Interviewer: How does a nanobody grip a surface where greasy and aromatic side chains lie among charged ones? That is the problem at this site on a GYD domain-containing protein from Streptomyces.

The target sequence is: MYMINVRLARGLRPLDDGELRRSVRDVAGDQDGLQHVYAEVGADGADLVLFVTASTQAAAHAAARRVVTRFLKVESLRGWVIRESAGE

The starting nanobody is: QVQLQESGGGLVQPGGSLRLSCAASGFDFRYYETNWVRQAPEKGLEWVSAIDPIGGTSYYKDSVKGRFTVSRDNAKNTLYLQMNSLKPEDAAQYYCAKFKIKNRDPDQYRGQGTQVTVSS

Predicted starting complex, target first:
Amino acid sequence: MYMINVRLARGLRPLDDGELRRSVRDVAGDQDGLQHVYAEVGADGADLVLFVTASTQAAAHAAARRVVTRFLKVESLRGWVIRESAGE
Amino acid sequence: QVQLQESGGGLVQPGGSLRLSCAASGFDFRYYETNWVRQAPEKGLEWVSAIDPIGGTSYYKDSVKGRFTVSRDNAKNTLYLQMNSLKPEDAAQYYCAKFKIKNRDPDQYRGQGTQVTVSS
């Protein structure tokens, strides 16, 4: 099992930790290997930690980003985007 | 200052039961998600169960659903894991955990753990 951090930039809709965790979990399918989601929401966005069962860290990272990308298409989350890296 | 202390592990036969406890201090236990995680020898850390703040919703890894029950006693600052119908694959060092982000990396507070051994 791998812990993958995915960082989000804040969008238009306010979210709390619990709502974020539930919404990410709800969009995952069995094939994603998602075991759990931890979230910390701050002023600028959020940090997600996805707990993923996969054969490699690269596969876990791909699965985590796939789940979060699917989550960001939910209407209630408009404007939230993945931060690709700090200080690009 | 955050301290977590696990207890209640032991040796059981397949199909047996154990109840794990975790004493928490150094934070307001009521307002934080708390988790059970486990580690078998030569394996990475595996998430087992979580319970929401104030005793809301409980969550379980698929392979333990129906066999394990997580609970909390906020008055005693204690997290519990009732483990029934134990299988050899459940043998591990069990930890209670409070997750956090440190310097943009996943991190956690956890105790020393308690050993669960399942042998036929």
């Amino acid at each position: 099992m791998y812990m993958i951090n995915v960082r989000l930039a804040r969008g238009l809709r306010p979210l709390d930790d619990g709502e974020l965790r539930r919404s990410v979990r709800d969009v995952a399918g069995d094939q994603d290997g998602l075991q759990h989601v931890y979230a910390e929401v701050g002023a600028d966005g959020a940090d997600l930690v996805l707990f993923v069962t996969a054969s490699t860290q690269a596969a876990a990272h791909a699965a985590a980003r796939r789940v979060v990308t699917r989550f960001l298409k939910v209407e209630s989350l408009r404007g939230w985007v993945i931060r690709e890296s700090a200080g690009e | 200052q955050v301290q977590l202390q696990e207890s209640g592990g032991g040796l059981v036969q397949p199909g047996g039961s154990l109840r794990l406890s975790c004493a928490a201090s150094g934070f307001d236990f009521r307002y934080y998600e708390t988790n059970w995680v486990r580690q078998a020898p030569e394996k990475g850390l595996e998430w087992v169960s979580a319970i929401d703040p104030i005793g809301g919703t409980s969550y379980y890894k698929d392979s333990v659903k129906g066999r394990f029950t997580v609970s909390r006693d906020n008055a005693k600052n204690t997290l519990y894991l009732q483990m029934n119908s134990l299988k050899p694959e459940d043998a591990a060092q069990y930890y209670c955990a409070k997750f956090k982000i440190k310097n943009r990396d996943p991190d956690q507070y956890r105790g020393q753990g308690t050993q669960v051994t399942v042998s036929s």

Designer: The site is mostly beta strand, with the target's helical R21 and R25 alongside. All the structures and binding effects we discuss are computed predictions, not laboratory measurements. Each design is compared with the parent, the best one so far, and numbering runs sequentially along each chain.

Interviewer: In the binder's CDR3 loop, P106 rests against target N5 and V49. What does P106F do?

Designer: It is predicted to strengthen binding greatly, and this design becomes the parent. F106 covers target M3, V49 and F51, while binder D105 gains a hydrogen bond to target N5. The ring probably fills a hydrophobic patch that proline only partly reaches.

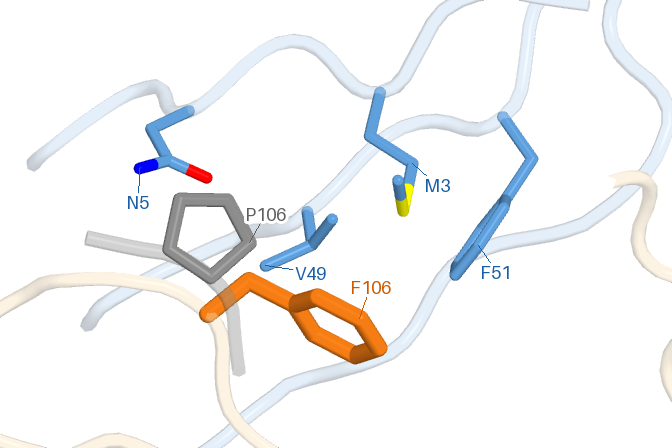
P106F beside target M3, N5, V49 and F51, with the old side chain gray, the new one orange and target residues blue. Dashes in these pictures mark polar contacts in a single prediction; the text goes by what most predictions agree on, which may be fewer bonds.

Interviewer: Binder I101 touches target Y38, E40 and D47, with a backbone hydrogen bond to E40. What about I101M?

Designer: That swap is predicted to be deleterious, so the parent stays. Methionine keeps the same partners, and although binder D105 loses its hydrogen bond, the contacts offer no clear explanation.

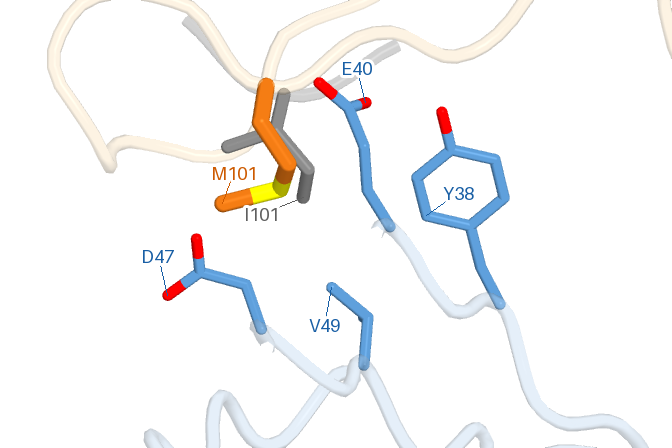
I101M with target Y38, E40, D47 and V49.

Interviewer: And Y59P+F99Y+R104K? Binder Y59 lies against target R25, F99 against target Y38 and F51, and R104 against target R7.

Designer: Together they are predicted to weaken binding sharply. P59 and K104 hardly reach the target, and Y99 lacks the backbone hydrogen bond that F99 makes to target Y38. Any of these losses could contribute.

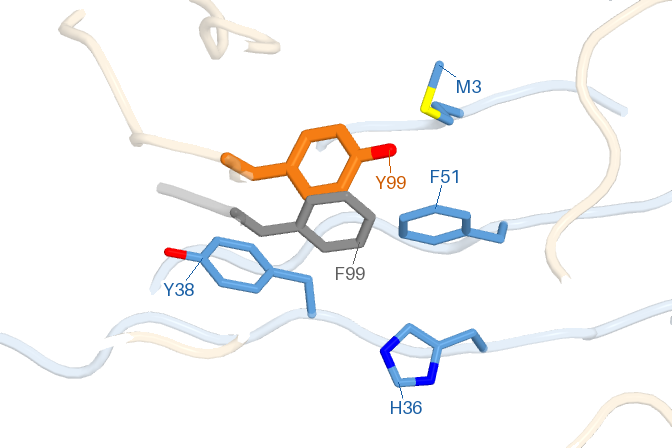
F99Y with target M3, H36, Y38 and F51.

Interviewer: Binder E33 forms a salt bridge with target R21 and a hydrogen bond to H36. What if it changes along with Y59, in E33D+Y59W?

Designer: The pair is predicted to be severely damaging, and no reliable binding pose emerges. Aspartate may be too short or tryptophan too bulky.

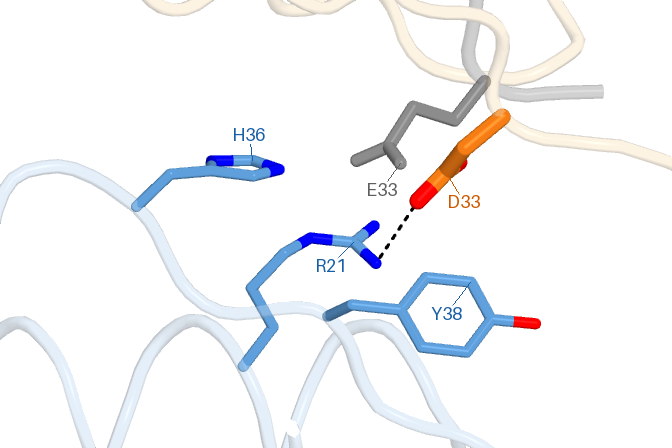
E33D with target R21, H36 and Y38.

Interviewer: Consider A50H+R104D+D105T. Binder A50 grazes target H36, R104 sits near the like charges of target R7 and R83, and D105 bonds to target N5.

Designer: Binding is predicted to weaken greatly. An acid near those arginines sounds attractive, but the complex is too uncertain to show what any one swap does.

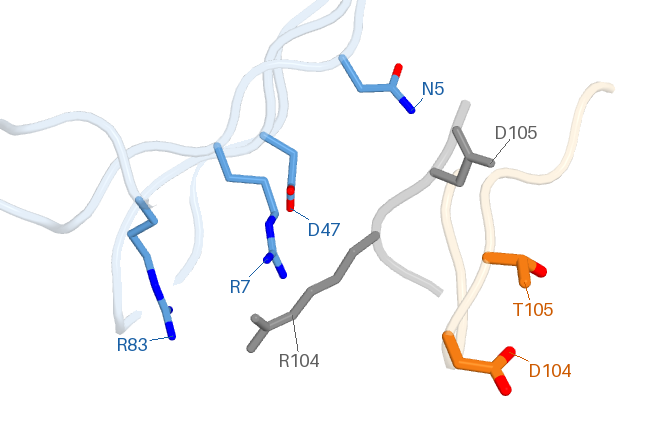
R104D+D105T laid onto the parent's pose, with target N5, R7, D47 and R83.

Interviewer: How about E33D+R104Y, changing the binder's partners for target R21 and R7?

Designer: This is predicted to be strongly deleterious, again without a dependable pose. Both designs containing E33D fare badly, which casts suspicion on the shorter acid without isolating it.

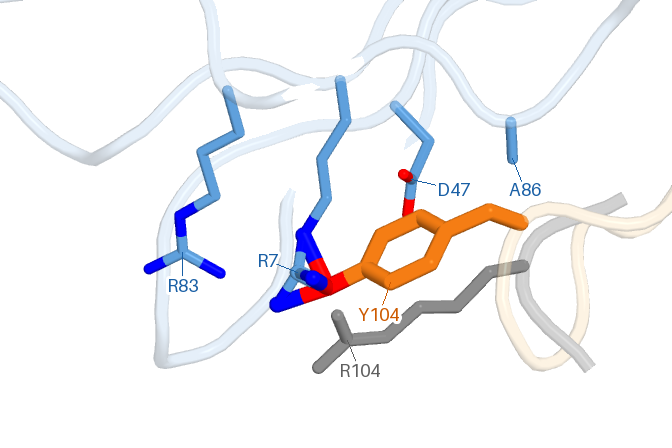
R104Y with target R7, D47, R83 and A86.

Interviewer: E33Y+F99M+I101H replaces that glutamate and both binder residues whose backbones bond to target Y38 and E40. What happens?

Designer: It is predicted to be very damaging. The binder cannot be placed with confidence, so the cause stays open.

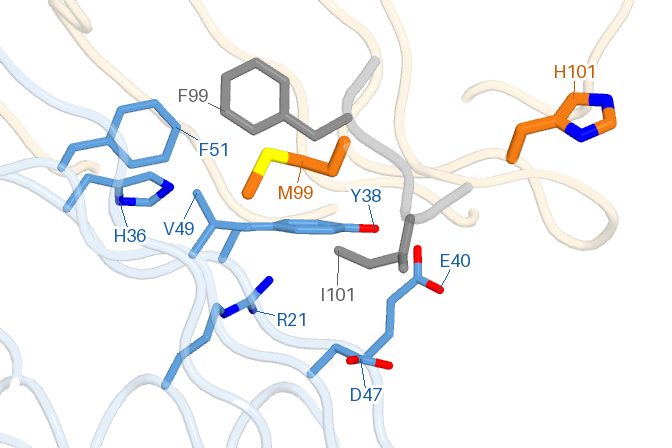
F99M+I101H laid onto the parent's pose, with target residues including Y38, E40, D47 and F51.

Interviewer: What of I101F+R104H, where the isoleucine lies along target Y38, E40 and D47, and the arginine against target R7?

Designer: That is predicted to be beneficial, and both swaps carry forward. F101 also reaches target L48 and V49, while H104 hydrogen-bonds to target D47. Broader packing and reduced charge repulsion are both plausible reasons.

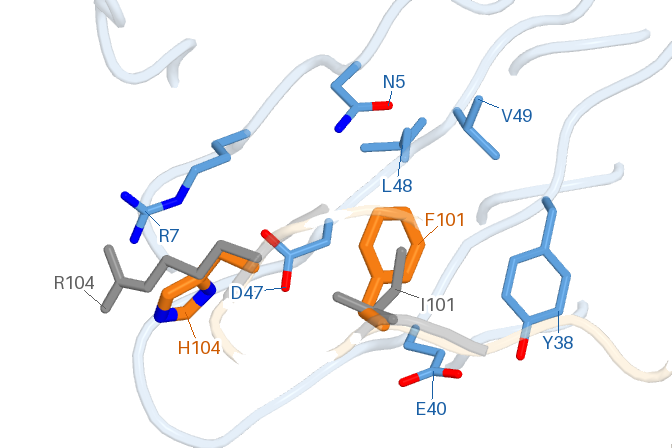
I101F+R104H with target residues including R7, Y38, D47, L48 and V49.

Interviewer: From there, E33Q+F99V+H104A? These binder residues bond to target R21, Y38 and D47, respectively.

Designer: The combination is predicted to weaken binding substantially. The pose shifts and all those bonds disappear, though Q33 keeps a hydrogen bond to target H36. The lost bonds may help hold the binder in register.

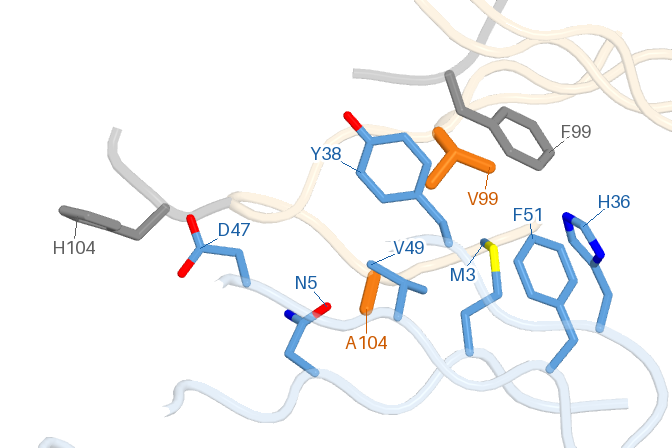
F99V+H104A with target residues including M3, Y38, D47, V49 and F51.

Interviewer: Binder K100 only brushes target Y38 and E40, while F101 extends to target L48 and V49. How does K100R+F101I fare?

Designer: It is predicted to be neutral, and the parent stays. R100 remains peripheral, I101 gives up the extra reach, and binder H104 gains a hydrogen bond to target R7. The ring at 101 therefore seems dispensable, at least in this combination.

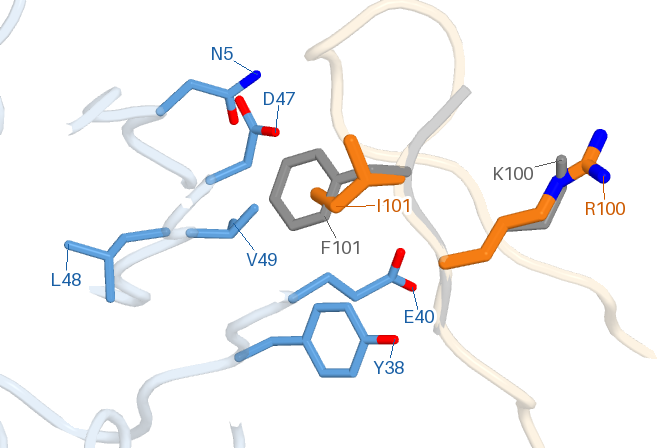
K100R+F101I with target residues including Y38, E40, L48 and V49.

Interviewer: And S58K+K100S+Q108I? Binder S58 and Q108 have no stable target contact, and K100 has little.

Designer: This design is predicted to be advantageous and becomes the parent. K58 finds no steady partner, S100 stays marginal, and I108 skims target M3. Elsewhere, binder Y59 meets target H36 and H104 bonds to target R7, while E33 loses its salt bridge. The swapped residues' own contacts don't explain the gain.

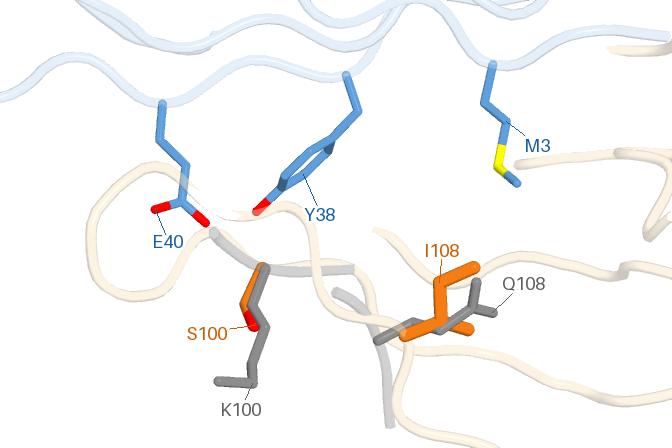
K100S+Q108I with target M3, Y38 and E40.

Interviewer: Binder E33 now has just its hydrogen bond to target H36. What does E33L do?

Designer: On its own, it is predicted to be highly deleterious. Leucine scarcely meets target H36 and Y38, and binder F101 loses its backbone bond to target E40. A polar partner for H36 seems important even without the salt bridge.

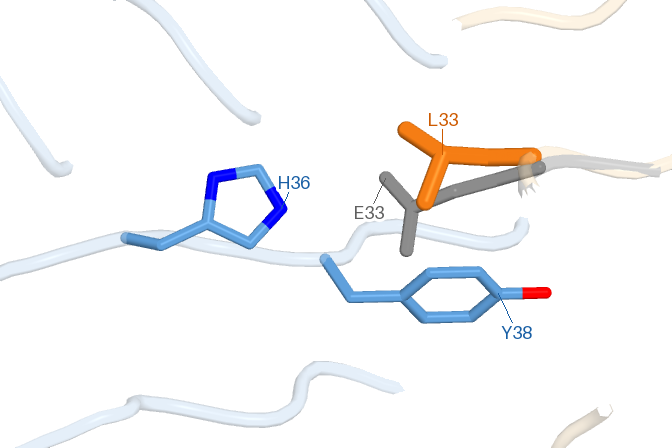
E33L with target H36 and Y38, the parent laid onto the new pose.

Interviewer: What about E33W+Y59S+H104Q? Between them, the old residues contact target H36, R25, R7 and D47.

Designer: Binding is predicted to weaken drastically, with no trustworthy pose. Disturbing several polar contacts at once may be too much.

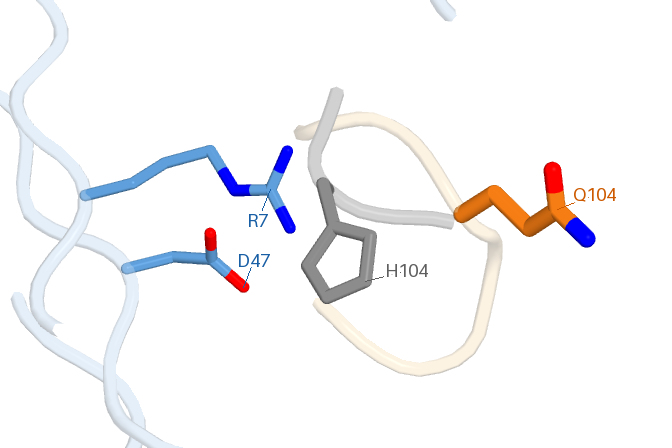
H104Q laid onto the parent's pose, with target R7 and D47.

Interviewer: Binder F101 touches the target's acidic E40 and D47, as well as Y38, L48 and V49. How does F101K do?

Designer: It is predicted to be damaging. Lysine forms salt bridges with both acids, but the other packing goes, as do the backbone bonds to target Y38 and E40. Charge pairing apparently cannot repay those losses.

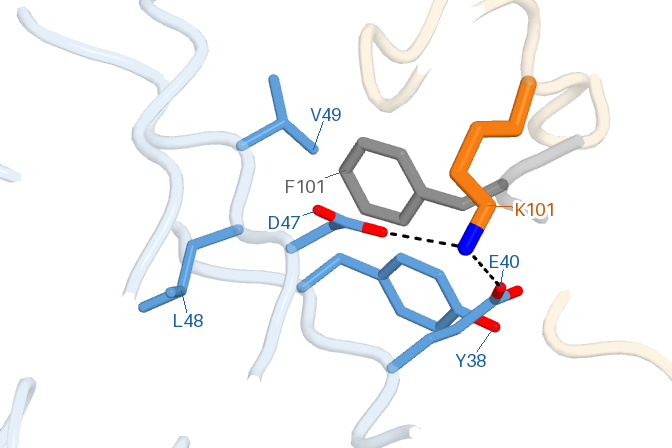
F101K with target Y38, E40, D47, L48 and V49.

Interviewer: Binder D105 has no lasting target contact in this parent. What about reversing its charge with D105K?

Designer: That is predicted to be tolerated, with no gain, so it isn't kept. Lysine finds no steady partner either, which probably explains the indifference.

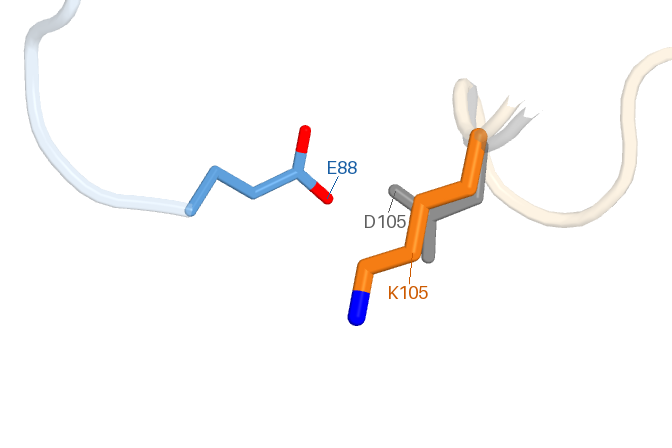
D105K with target E88.

Interviewer: And S100A, where the binder's serine lightly touches target Y38 and E40?

Designer: Predicted binding is essentially unchanged, and the parent stays. Alanine makes the same glancing contacts, so the hydroxyl seems to add little.

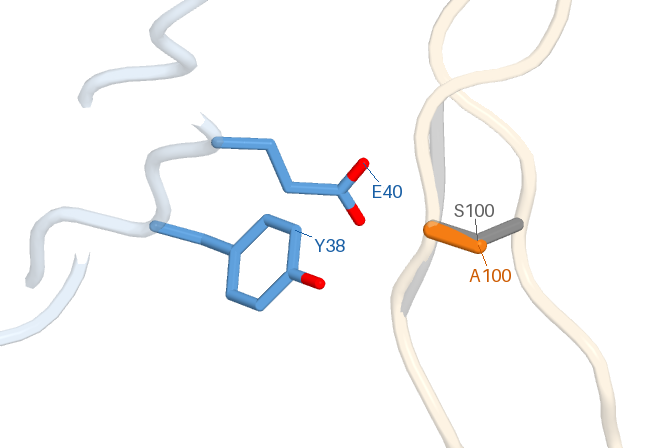
S100A with target Y38 and E40.

Interviewer: Binder F106 sits on target M3, Y38, V49 and F51. What follows from F106N?

Designer: It is predicted to weaken binding severely. Asparagine leaves that patch and only grazes target N5, as one might expect of a small polar group facing a greasy surface.

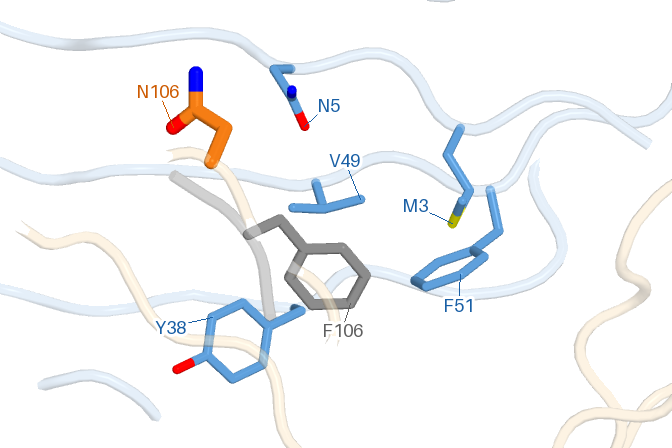
F106N with target M3, N5, Y38, V49 and F51.

Interviewer: Y59H+N103S+F106S changes that same ring, the tyrosine against target R25 and H36, and binder N103, which has no steady contact. The result?

Designer: It is predicted to be strongly deleterious, and the pose is unresolved. Losing the ring at 106 is a likely contributor, given F106N.

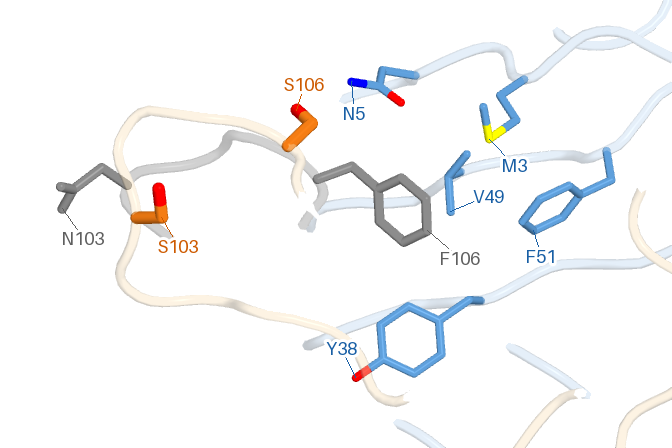
N103S+F106S laid onto the parent's pose, with target M3, N5, Y38, V49 and F51.

Interviewer: How about Y59Q+F106I, at the same two aromatic contacts?

Designer: The pair is predicted to weaken binding. Q59 hydrogen-bonds to target R25 and H36, while I106 keeps target Y38 and V49 but misses M3 and F51. Partial coverage of the patch may be the cost, though neither swap is isolated.

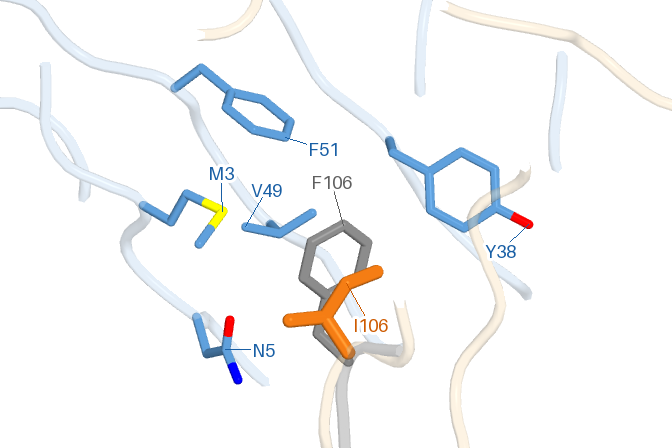
F106I with target M3, N5, Y38, V49 and F51.

Interviewer: Which design comes out best overall?

Designer: It is S58K+K100S+I101F+R104H+P106F+Q108I, which has a confidently modelled interface and is predicted to bind far better than the start.

Its sequence is: QVQLQESGGGLVQPGGSLRLSCAASGFDFRYYETNWVRQAPEKGLEWVSAIDPIGGTKYYKDSVKGRFTVSRDNAKNTLYLQMNSLKPEDAAQYYCAKFSFKNHDFDIYRGQGTQVTVSS

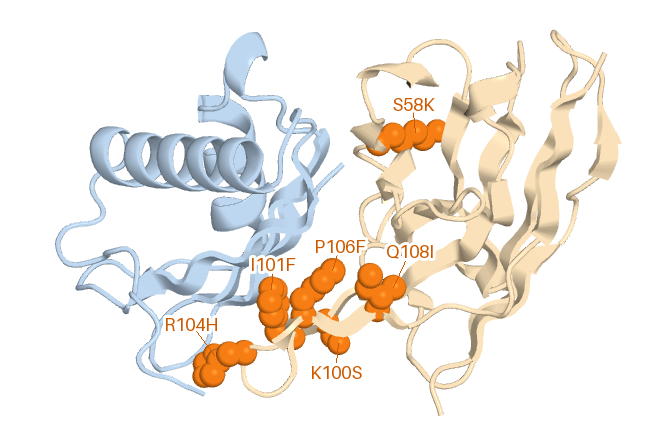
The whole final complex, with the target pale blue, the binder pale orange and side chains that differ from the start as orange spheres.

Interviewer: So what does this target want from a binder?

Designer: The predictions most clearly favor phenylalanine at binder position 106, covering target M3, Y38, V49 and F51, and glutamate at 33, bonding to target H36. They also favor keeping the backbone bonds from binder 99 and 101 to target Y38 and E40, with phenylalanine or isoleucine at 101. Binder F99, Y59 and H104 look worth keeping, although none is ever changed alone. The binder's framework residues E46, W47, K61 and D62 add contacts around target M1 and Q35, but are never varied.

Binder positions 100 and 105 appear to allow some freedom. The predictions argue against small polar residues at 106, methionine or lysine at 101, replacing E33, and trading close packing and backbone bonds for salt bridges.